A nanobody against an actinomycete Rrf2 family protein

Target, an Rrf2 family protein from Actinomycetes: MLDIRFSSALMAMLILALAEEEGNPTLSSAQLAERMGTNASLVRKLVLPLARAELVVCSKGRTGGTRLARSPEEITLAEVYRCSSGDKPLWNCRSGDEHDCRVAANTQAYFAELTREAERAVLDALGDRTLADGVRELRRLDREGNPSGDDAGLREVASPDRR

Starting nanobody (VHH): DVQLVESGGGLVQPGGSLRLSCAASGDTSDIQVMGWYRQAPGKQRELVATISRRGKANYADSVKGRFTISRDNAKNTVYLQMNSLRPEDTAVYYCNARDLSFESPPQRYWGQGTLVTVSS

Structure prediction before any mutation:
């Protein structure tokens, strides 16, 4: 259910990291949206939790836009995942199951514990990786798909002229 | 809230070694990543090393091969073993922890810093 939010946030962060390496660290919502294949309104909503967590900096105005707040080596994928998840738990539990039955009452507590364990496992797995690792992996994958070793294709994918 | 207390800084000659410690206390159960930053006079704070809860370390290029970060999750403590120290390593070293609880917004915590001076 929430995987689209993480994948979208990760794509946005990777595009910003690549743009920074190209000397263009600040992208407008329209520029970022074009590279993501979405619209500027959705991008503004997507980046808001990232800005609250100080993973990006948003500035207003004609020359405004979004840029990374920290280097890609300082940003873990666990942080991106947590920010993009909002307040929604990994698994929802039925609310209002108030029973005299001790099994029903204890099932809510047990499910909450299972949910916390699962959430911790996700964060642990993603905490091993940085945004810089992600950029390196993108470049590796691009080289394998382009045996000539030409990096221009990856830069052109990050450009607004290539969609 | 989380409190971070660094120790182990001091004066050392070039080529020497120091071991920094940082103990986390308070509500530490959701700390995912701990690490060290440093700030030399007149410069911006820069990343030195991080370590994930599962022990995956990441290092700045300038310290690879000389510094080793390690973590004791039972003690909520991170260590930085600094070998082959150079004058360029002179800085205030700050401990950092990243709290990624699903019950609150993500939070970063910083220690007060410990001074490392590498000088003959």
């Amino acid at each position: 259910m929430l995987d689209i939010r993480f994948s979208s946030a990760l794509m946005a962060m990777l595009i910003l990291a690549l743009a920074e390496e190209e000397g263009n660290p600040t992208l407008s919502s329209a520029q970022l949206a074009e590279r993501m294949g979405t619209n500027a309104s959705l991008v503004r909503k997507l980046v808001l939790p990232l800005a609250r967590a100080e993973l990006v900096v948003c500035s207003k105005g004609r020359t405004g836009g979004t840029r990374l707040a920290r280097s890609p080596e300082e940003i873990t994928l666990a942080e991106v995942y947590r920010c993009s998840s909002g307040d929604k738990p990994l698994w929802n539990c039925r609310s209002g199951d108030e029973h005299d039955c001790r099994v029903a009452a204890n099932t809510q507590a047990y499910f909450a514990e299972l949910t916390r364990e699962a959430e911790r496992a996700v964060l642990d797995a993603l905490g091993d990786r940085t945004l810089a690792d992600g950029v390196r992996e993108l470049r590796r994958l691009d080289r394998e798909g382009n045996p000539s070793g030409d990096d221009a294709g990856l830069r052109e994918v990050a450009s607004p002229d290539r969609r | 809230d989380v409190q971070l207390v660094e120790s182990g800084g001091g004066l050392v000659q070039p080529g020497g070694s120091l071991r920094l410690s940082c103990a986390a206390s308070g509500d530490t159960s959701d700390i995912q990543v701990m690490g060290w930053y440093r700030q030399a006079p007149g410069k911006q704070r820069e990343l030195v090393a991080t370590i994930s809860r599962r022990g995956k370390a990441n290092y700045a290029d300038s310290v690879k091969g000389r510094f080793t970060i390690s973590r004791d999750n039972a003690k909520n403590t991170v260590y930085l073993q600094m070998n082959s120290l150079r004058p360029e390593d002179t800085a205030v070293y700050y401990c950092n922890a990243r709290d990624l609880s699903f019950e609150s917004p993500p939070q970063r915590y910083w220690g007060q810093g410990t001074l490392v001076t590498v000088s003959s």

The site is mostly helical. One stretch of the target runs from Glu73 to Cys83 and includes Glu74, Glu79, Tyr81 and Arg82. Another runs from Glu119 to Asp128, with hydrophobic Leu123 next to acidic Asp124. The starting binder lays CDR3 mainly over the first stretch and CDR1 and CDR2 over the second, while its framework residues Tyr37 and Leu47 rest against the target's Glu74. Residues are numbered sequentially along each chain, not by an antibody scheme.

All structures here are computed, so every effect on binding is a prediction rather than a measurement. Each round mutates the current lead, initially the starting nanobody, and is compared with it.

Round 1. S52R and R108I are made together. Binder Ser52 in CDR2 hydrogen-bonds to target Asp128. Binder Arg108 in CDR3 forms a salt bridge with target Glu79, bonds to the Ala53 backbone and lies against the like-charged Arg70. The pair is worth a look, because it is predicted to impair binding severely. The variant has no reliable pose, so contacts cannot show which mutation is responsible. Neither is kept.

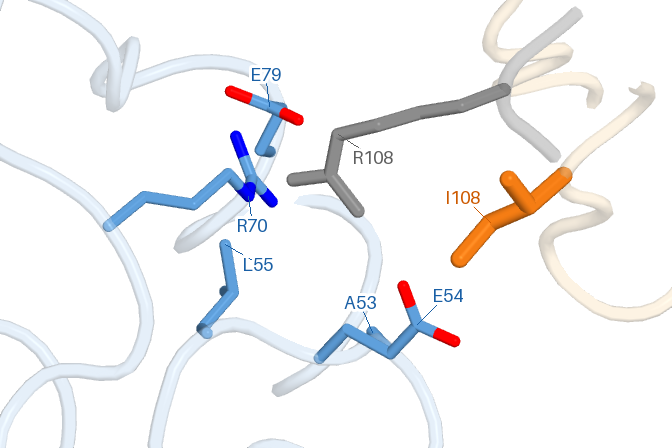
R108I near target Ala53, Arg70 and Glu79, with the old side chain in gray, the new one in orange and target residues in blue. Each close-up shows one of several predicted models, with close polar atoms joined by dashes; the text follows the consensus of the predictions, so the two can differ.

Round 2. P106D and R108Y both change CDR3, where Pro106 rests on target Arg82 and Cys83, and Arg108 meets target Ala53, Arg70 and Glu79. The combination greatly weakens predicted binding and is dropped. No dependable complex emerges. Replacing a positive charge and adding a negative one near target Glu79 may be unfavorable, but the two effects are not separated.

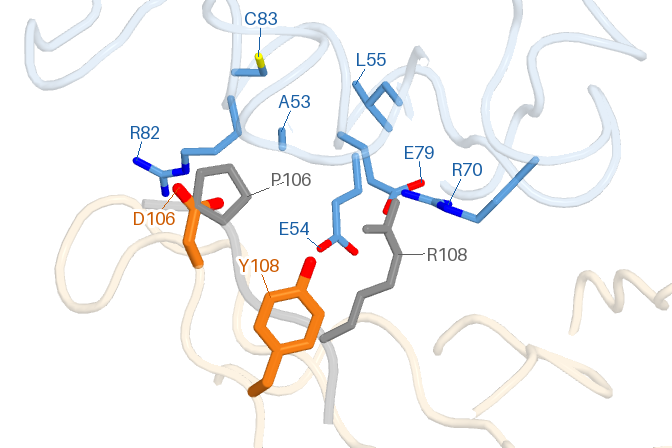
P106D and R108Y with target Ala53, Arg70, Glu79, Arg82 and Cys83.

Round 3. S52R is paired with F102H. Binder Ser52 bonds to target Asp128, and Phe102 in CDR3 sits among target Tyr81, Arg82, Glu119 and Leu123. In this mutant, computed binding is sharply diminished, and the current lead stands. Its placement is too uncertain to give contacts. Arginine may crowd the serine's space, or the more polar histidine may suit the Tyr81 and Leu123 surface poorly.

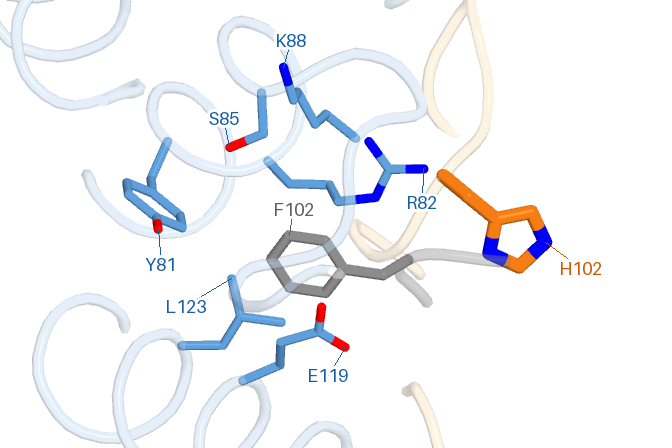
F102H laid onto the earlier design's pose, among target Tyr81, Arg82, Glu119 and Leu123.

Round 4. R53Y replaces a CDR2 arginine that forms a salt bridge with target Asp124, close to Arg120. S101G replaces a CDR3 serine whose backbone bonds to target Arg82. If both are engineered into this binder, the target is expected to find it a far looser partner. The variant cannot be placed reliably and is discarded. The lost charge pair and a more flexible CDR3 are both plausible causes.

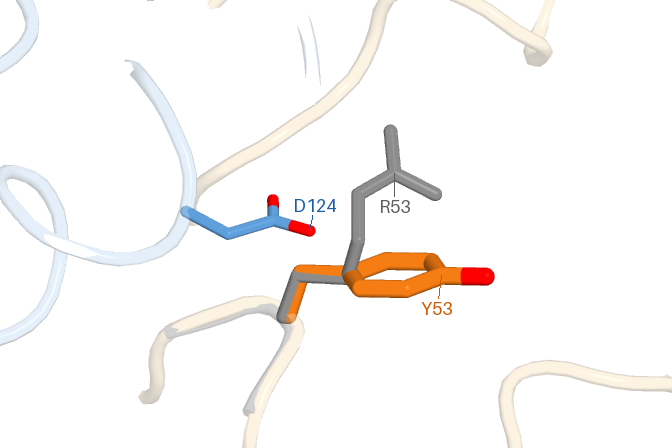
R53Y laid onto the earlier design's pose, beside target Asp124.

Round 5. The binder is changed by R54D alone, at a CDR2 arginine that lies along target Asp124, Ala125 and Asp128 and forms a salt bridge with Asp128. What follows is a large predicted impairment of binding, so Arg54 stays. There is no trustworthy pose, but the likely reason is electrostatic: a carboxylate facing two aspartates turns attraction into repulsion.

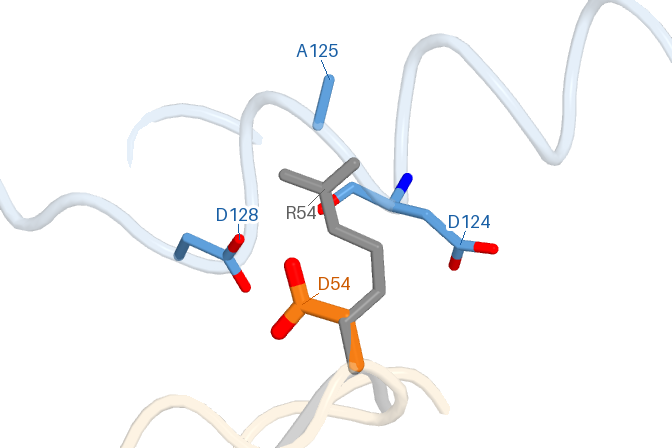
R54D laid onto the earlier design's pose, facing target Asp124, Ala125 and Asp128.

Round 6. P106L replaces the binder proline that touches target Arg82 and Cys83. It merits a look, because it hardly moves predicted binding. Leu106 reaches target Ala53 instead, while binder Gln32, Leu100 and Phe102 add contacts with target Leu123, Arg82 and Ser85, respectively. These gains may offset what the proline supplied. The mutation is not carried forward.

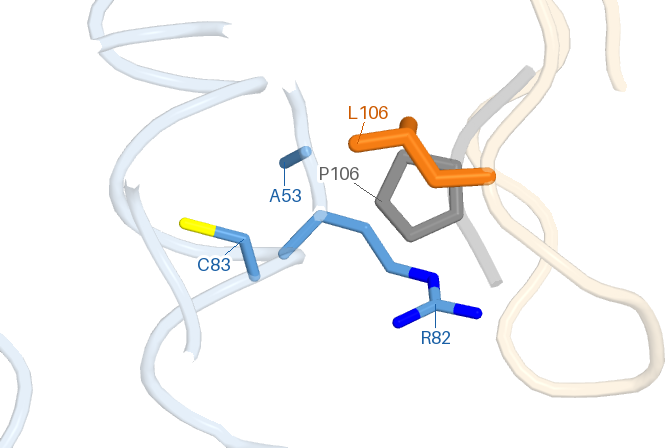
P106L with target Ala53, Arg82 and Cys83.

Round 7. R98L and R108Y replace two CDR3 arginines that each form a salt bridge with target Glu79. Arg98 also bonds to the target backbone at Glu74, and Arg108 at Ala53. Together the mutations weaken modeled binding greatly, and both are dropped. No credible pose is available to explain this. Changing Arg108 is a common thread with rounds 1 and 2, though always alongside a second mutation.

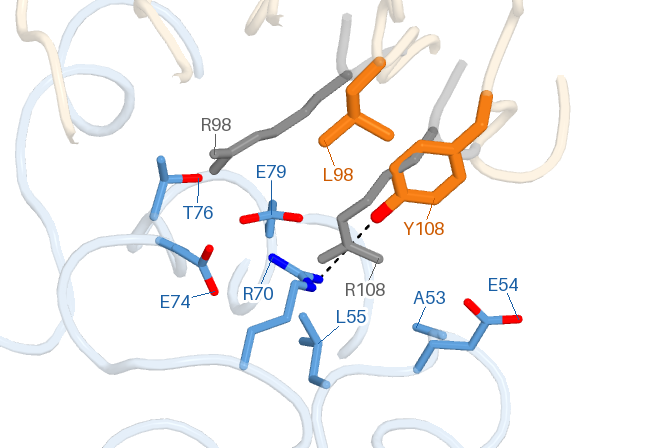
R98L and R108Y with target Ala53, Arg70, Glu74 and Glu79.

Round 8. R54T and K56R alter CDR2, where Arg54 pairs with target Asp128 and touches Asp124 and Ala125, and binder Lys56 leans on the same Asp128. For this mutant, predicted binding is much diminished, and the current lead is retained. Thr54 touches only target Asp124, and Arg56 sits near the like-charged target Arg129. Binder Arg53 gains contact with target Arg120. The lost Asp128 salt bridge is the likeliest cause, in line with round 5, although repulsion at position 56 may contribute.

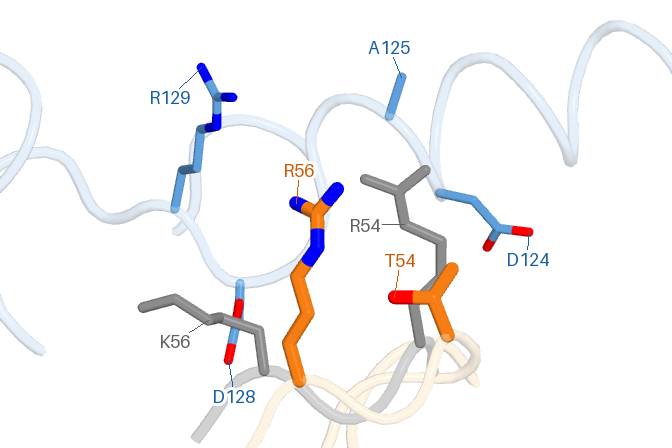
R54T and K56R with target Asp124, Ala125, Asp128 and Arg129.

Round 9. Q32L is combined with L100V. Gln32 in CDR1 touches target Leu123 and hydrogen-bonds to Asp124, while Leu100 in CDR3 covers target Ala78, Glu79 and Arg82. With both engineered in, the target is predicted to find the binder a tighter partner, and this variant becomes the current lead. Leu32 lies on target Leu123 and Gly127, and Val100 on target Ala78, Arg82 and Leu123. Among other shifts, binder Tyr37 gains a hydrogen bond to target Glu74, and binder Phe102 leaves target Arg82. Better nonpolar cover of Leu123 may explain the gain, which belongs to the pair.

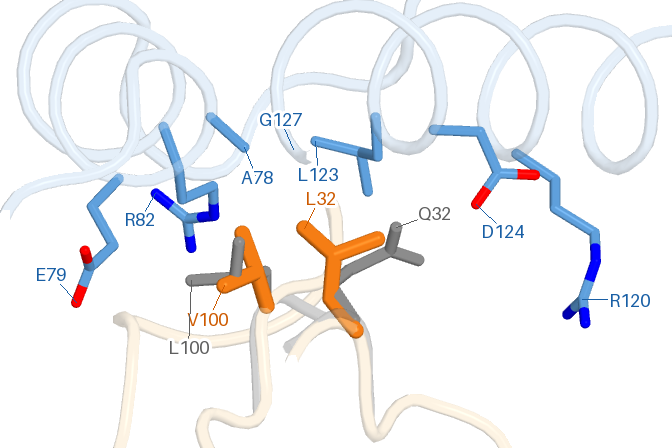
Q32L and L100V with target Ala78, Arg82, Leu123, Asp124 and Gly127.

Round 10. The binder is changed by L32N and R98L. Leu32 covers target Leu123 and Gly127, and Arg98 engages target Glu74 and Glu79. What follows for computed binding is little net effect, and neither mutation is kept. Asn32 hydrogen-bonds to the target's Leu123 backbone, and Leu98 rests on target Thr76 and Glu79. Binder Ser29 and Val33 pick up target Arg120 and Gly127, respectively, which may help compensate for the lost salt bridge and for Tyr37 losing its hydrogen bond.

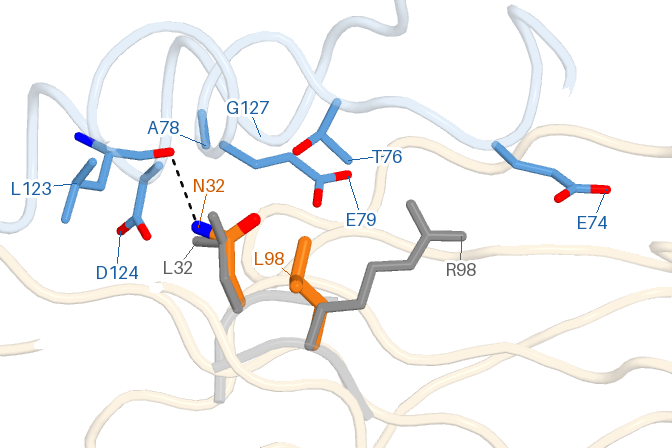
L32N and R98L with target Glu74, Thr76, Glu79, Leu123 and Gly127.

Round 11. R53T is made with F102I. Binder Arg53 pairs with target Asp124 and lies against Arg120, while binder Phe102 now nestles among target Tyr81, Pro89, Leu90, Glu119 and Leu123. The pair deserves attention, because it heavily impairs predicted binding, and it is dropped. Thr53 only grazes Asp124, and Ile102 contacts just target Arg116 and Glu119. Binder Arg98 loses its salt bridge, although binder Asp30 gains one with target Arg120. Both the missing Asp124 charge pair and the missing aromatic ring could contribute.

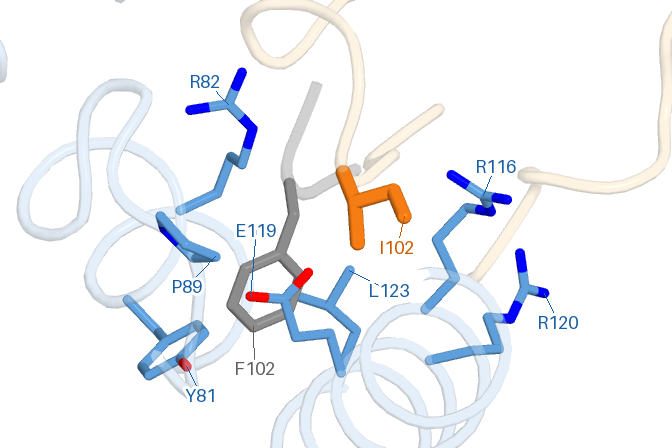
F102I with target Tyr81, Pro89, Arg116, Glu119 and Leu123.

Round 12. D99S replaces a CDR3 aspartate that makes no consistent contact with the target. It strengthens predicted binding and joins Q32L and L100V in the current lead. Ser99 makes no lasting contact either, and binder Arg98 and Arg108 each lose an interaction with target Glu74, so the contacts do not explain the gain. Removing a negative charge near an acidic site, or altering the loop's shape, may help.

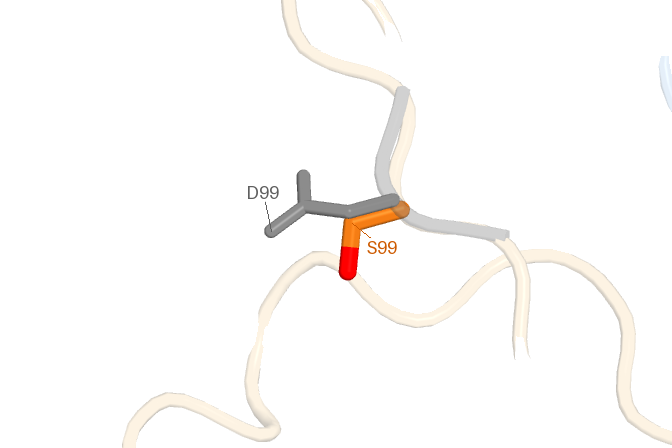
D99S, with no target residue close enough to be drawn.

Round 13. R98K changes the binder arginine that bonds to the target's Glu74 backbone and pairs with Glu79. In the mutant, modeled binding is essentially preserved. Lys98 keeps both interactions, though it comes near the positive target Arg70. Lysine appears to do much the same job, and the current lead keeps its arginine.

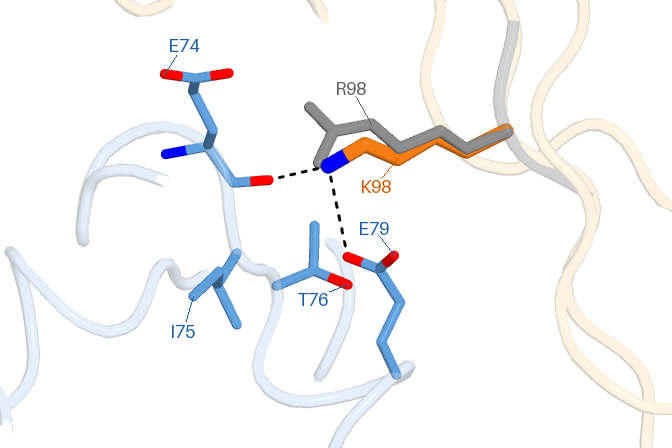
R98K with target Glu74, Ile75, Thr76 and Glu79.

Round 14. P106L is tried on the current lead, where Pro106 touches target Glu79, Arg82 and Cys83. If it is engineered in, the target is expected to find the binder a largely unchanged partner. Leu106 retains only Glu79, while binder Arg108 gains a bond to the target's Ala53 backbone. As in round 6, the proline's particular contacts seem replaceable. The mutation is not adopted.

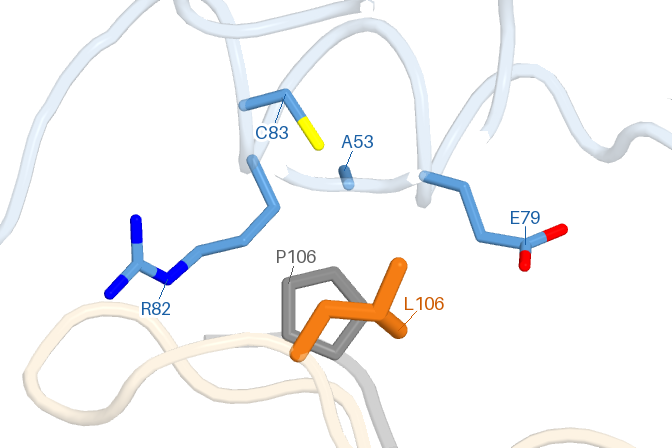
P106L with target Ala53, Glu79, Arg82 and Cys83.

Round 15. The binder is changed by V100L, restoring the original residue where valine touches target Ala78, Arg82 and Leu123. No appreciable change in predicted binding follows, and Val100 stays. Leu100 keeps Ala78 and Arg82 but not Leu123, and binder Arg108 gains a bond to the target's Glu74 backbone. Either aliphatic side chain seems to fit. This hints that Q32L matters more in round 9, although it is not tested alone.

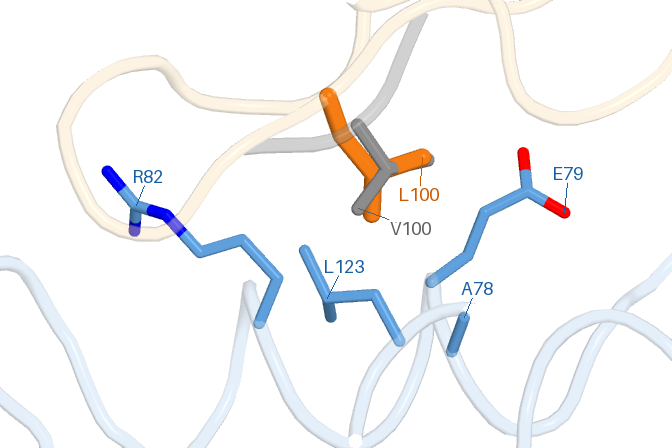
V100L with target Ala78, Glu79, Arg82 and Leu123.

Round 16. K56R is made by itself, at the binder lysine resting on target Asp128. It is worth noting, because it scarcely moves computed binding. Arg56 stays against Asp128, bonds to its backbone and adds a salt bridge with target Asp133. Such bonds may gain little over interactions with water. The mutation is not kept, but its tolerance points to R54T as the main liability in round 8.

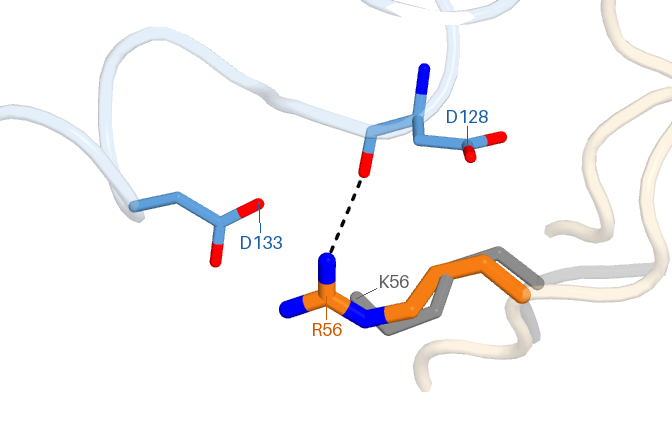
K56R with target Asp128 and Asp133.

Round 17. R98L alone replaces the binder arginine that holds the target's Glu74 backbone and Glu79 side chain. It leaves predicted binding about unchanged and is not carried forward. Leu98 simply lies against Glu79. Binder Tyr37 loses its hydrogen bond to Glu74, while binder Arg108 leaves target Arg70 and takes over the Glu74 backbone bond. The salt bridge thus seems dispensable, and the loss in round 7 more likely reflects R108Y or the combination.

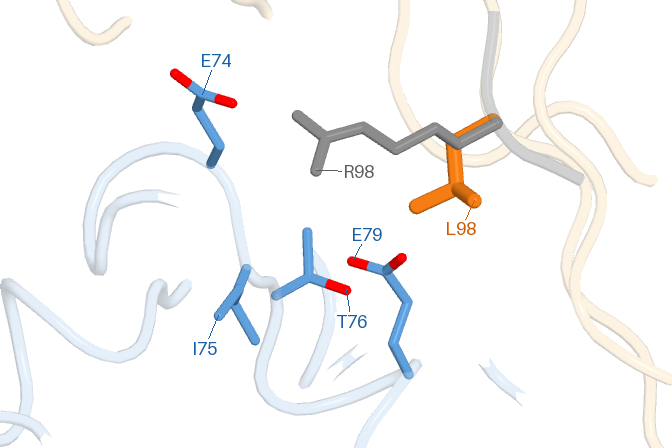
R98L with target Glu74, Ile75, Thr76 and Glu79.

The best design by prediction comes from round 12 and carries Q32L, D99S and L100V: DVQLVESGGGLVQPGGSLRLSCAASGDTSDILVMGWYRQAPGKQRELVATISRRGKANYADSVKGRFTISRDNAKNTVYLQMNSLRPEDTAVYYCNARSVSFESPPQRYWGQGTLVTVSS

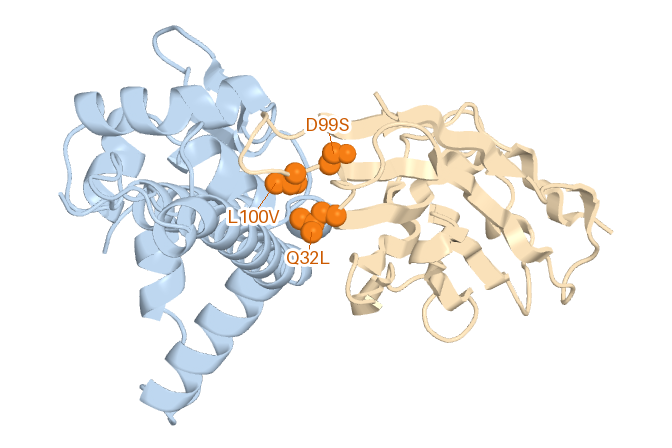
The whole final complex, with the target in pale blue, the binder in pale orange and the Q32L, D99S and L100V side chains as orange spheres.

Against this target, the predictions favor a positively charged CDR2 facing Asp124 and Asp128. Binder Arg54 has the clearest support. Arg53 and the small hydrogen-bonding Ser52 also look worth keeping, though they change only in double mutants. The predictions also favor nonpolar cover around target Leu123, supplied by binder Leu32, valine or leucine at position 100, and aromatic Phe102, which extends to target Tyr81, Pro89, Leu90 and Val122. At binder position 99, serine is preferred to aspartate despite making no steady contact. Framework Tyr37 and Leu47 rest on target Glu74 but are untested.

Other binder positions allow some choice without predicted gain: lysine or arginine at 56, arginine, lysine or leucine at 98, and proline or leucine at 106. Asparagine at 32 is tolerated alongside Leu98. The predictions argue most directly against an acidic residue at 54. With the caution due to paired mutations, they also disfavor threonine at 54, arginine at 52, glycine at 101, aspartate at 106, and giving up Arg53, Phe102 or Arg108.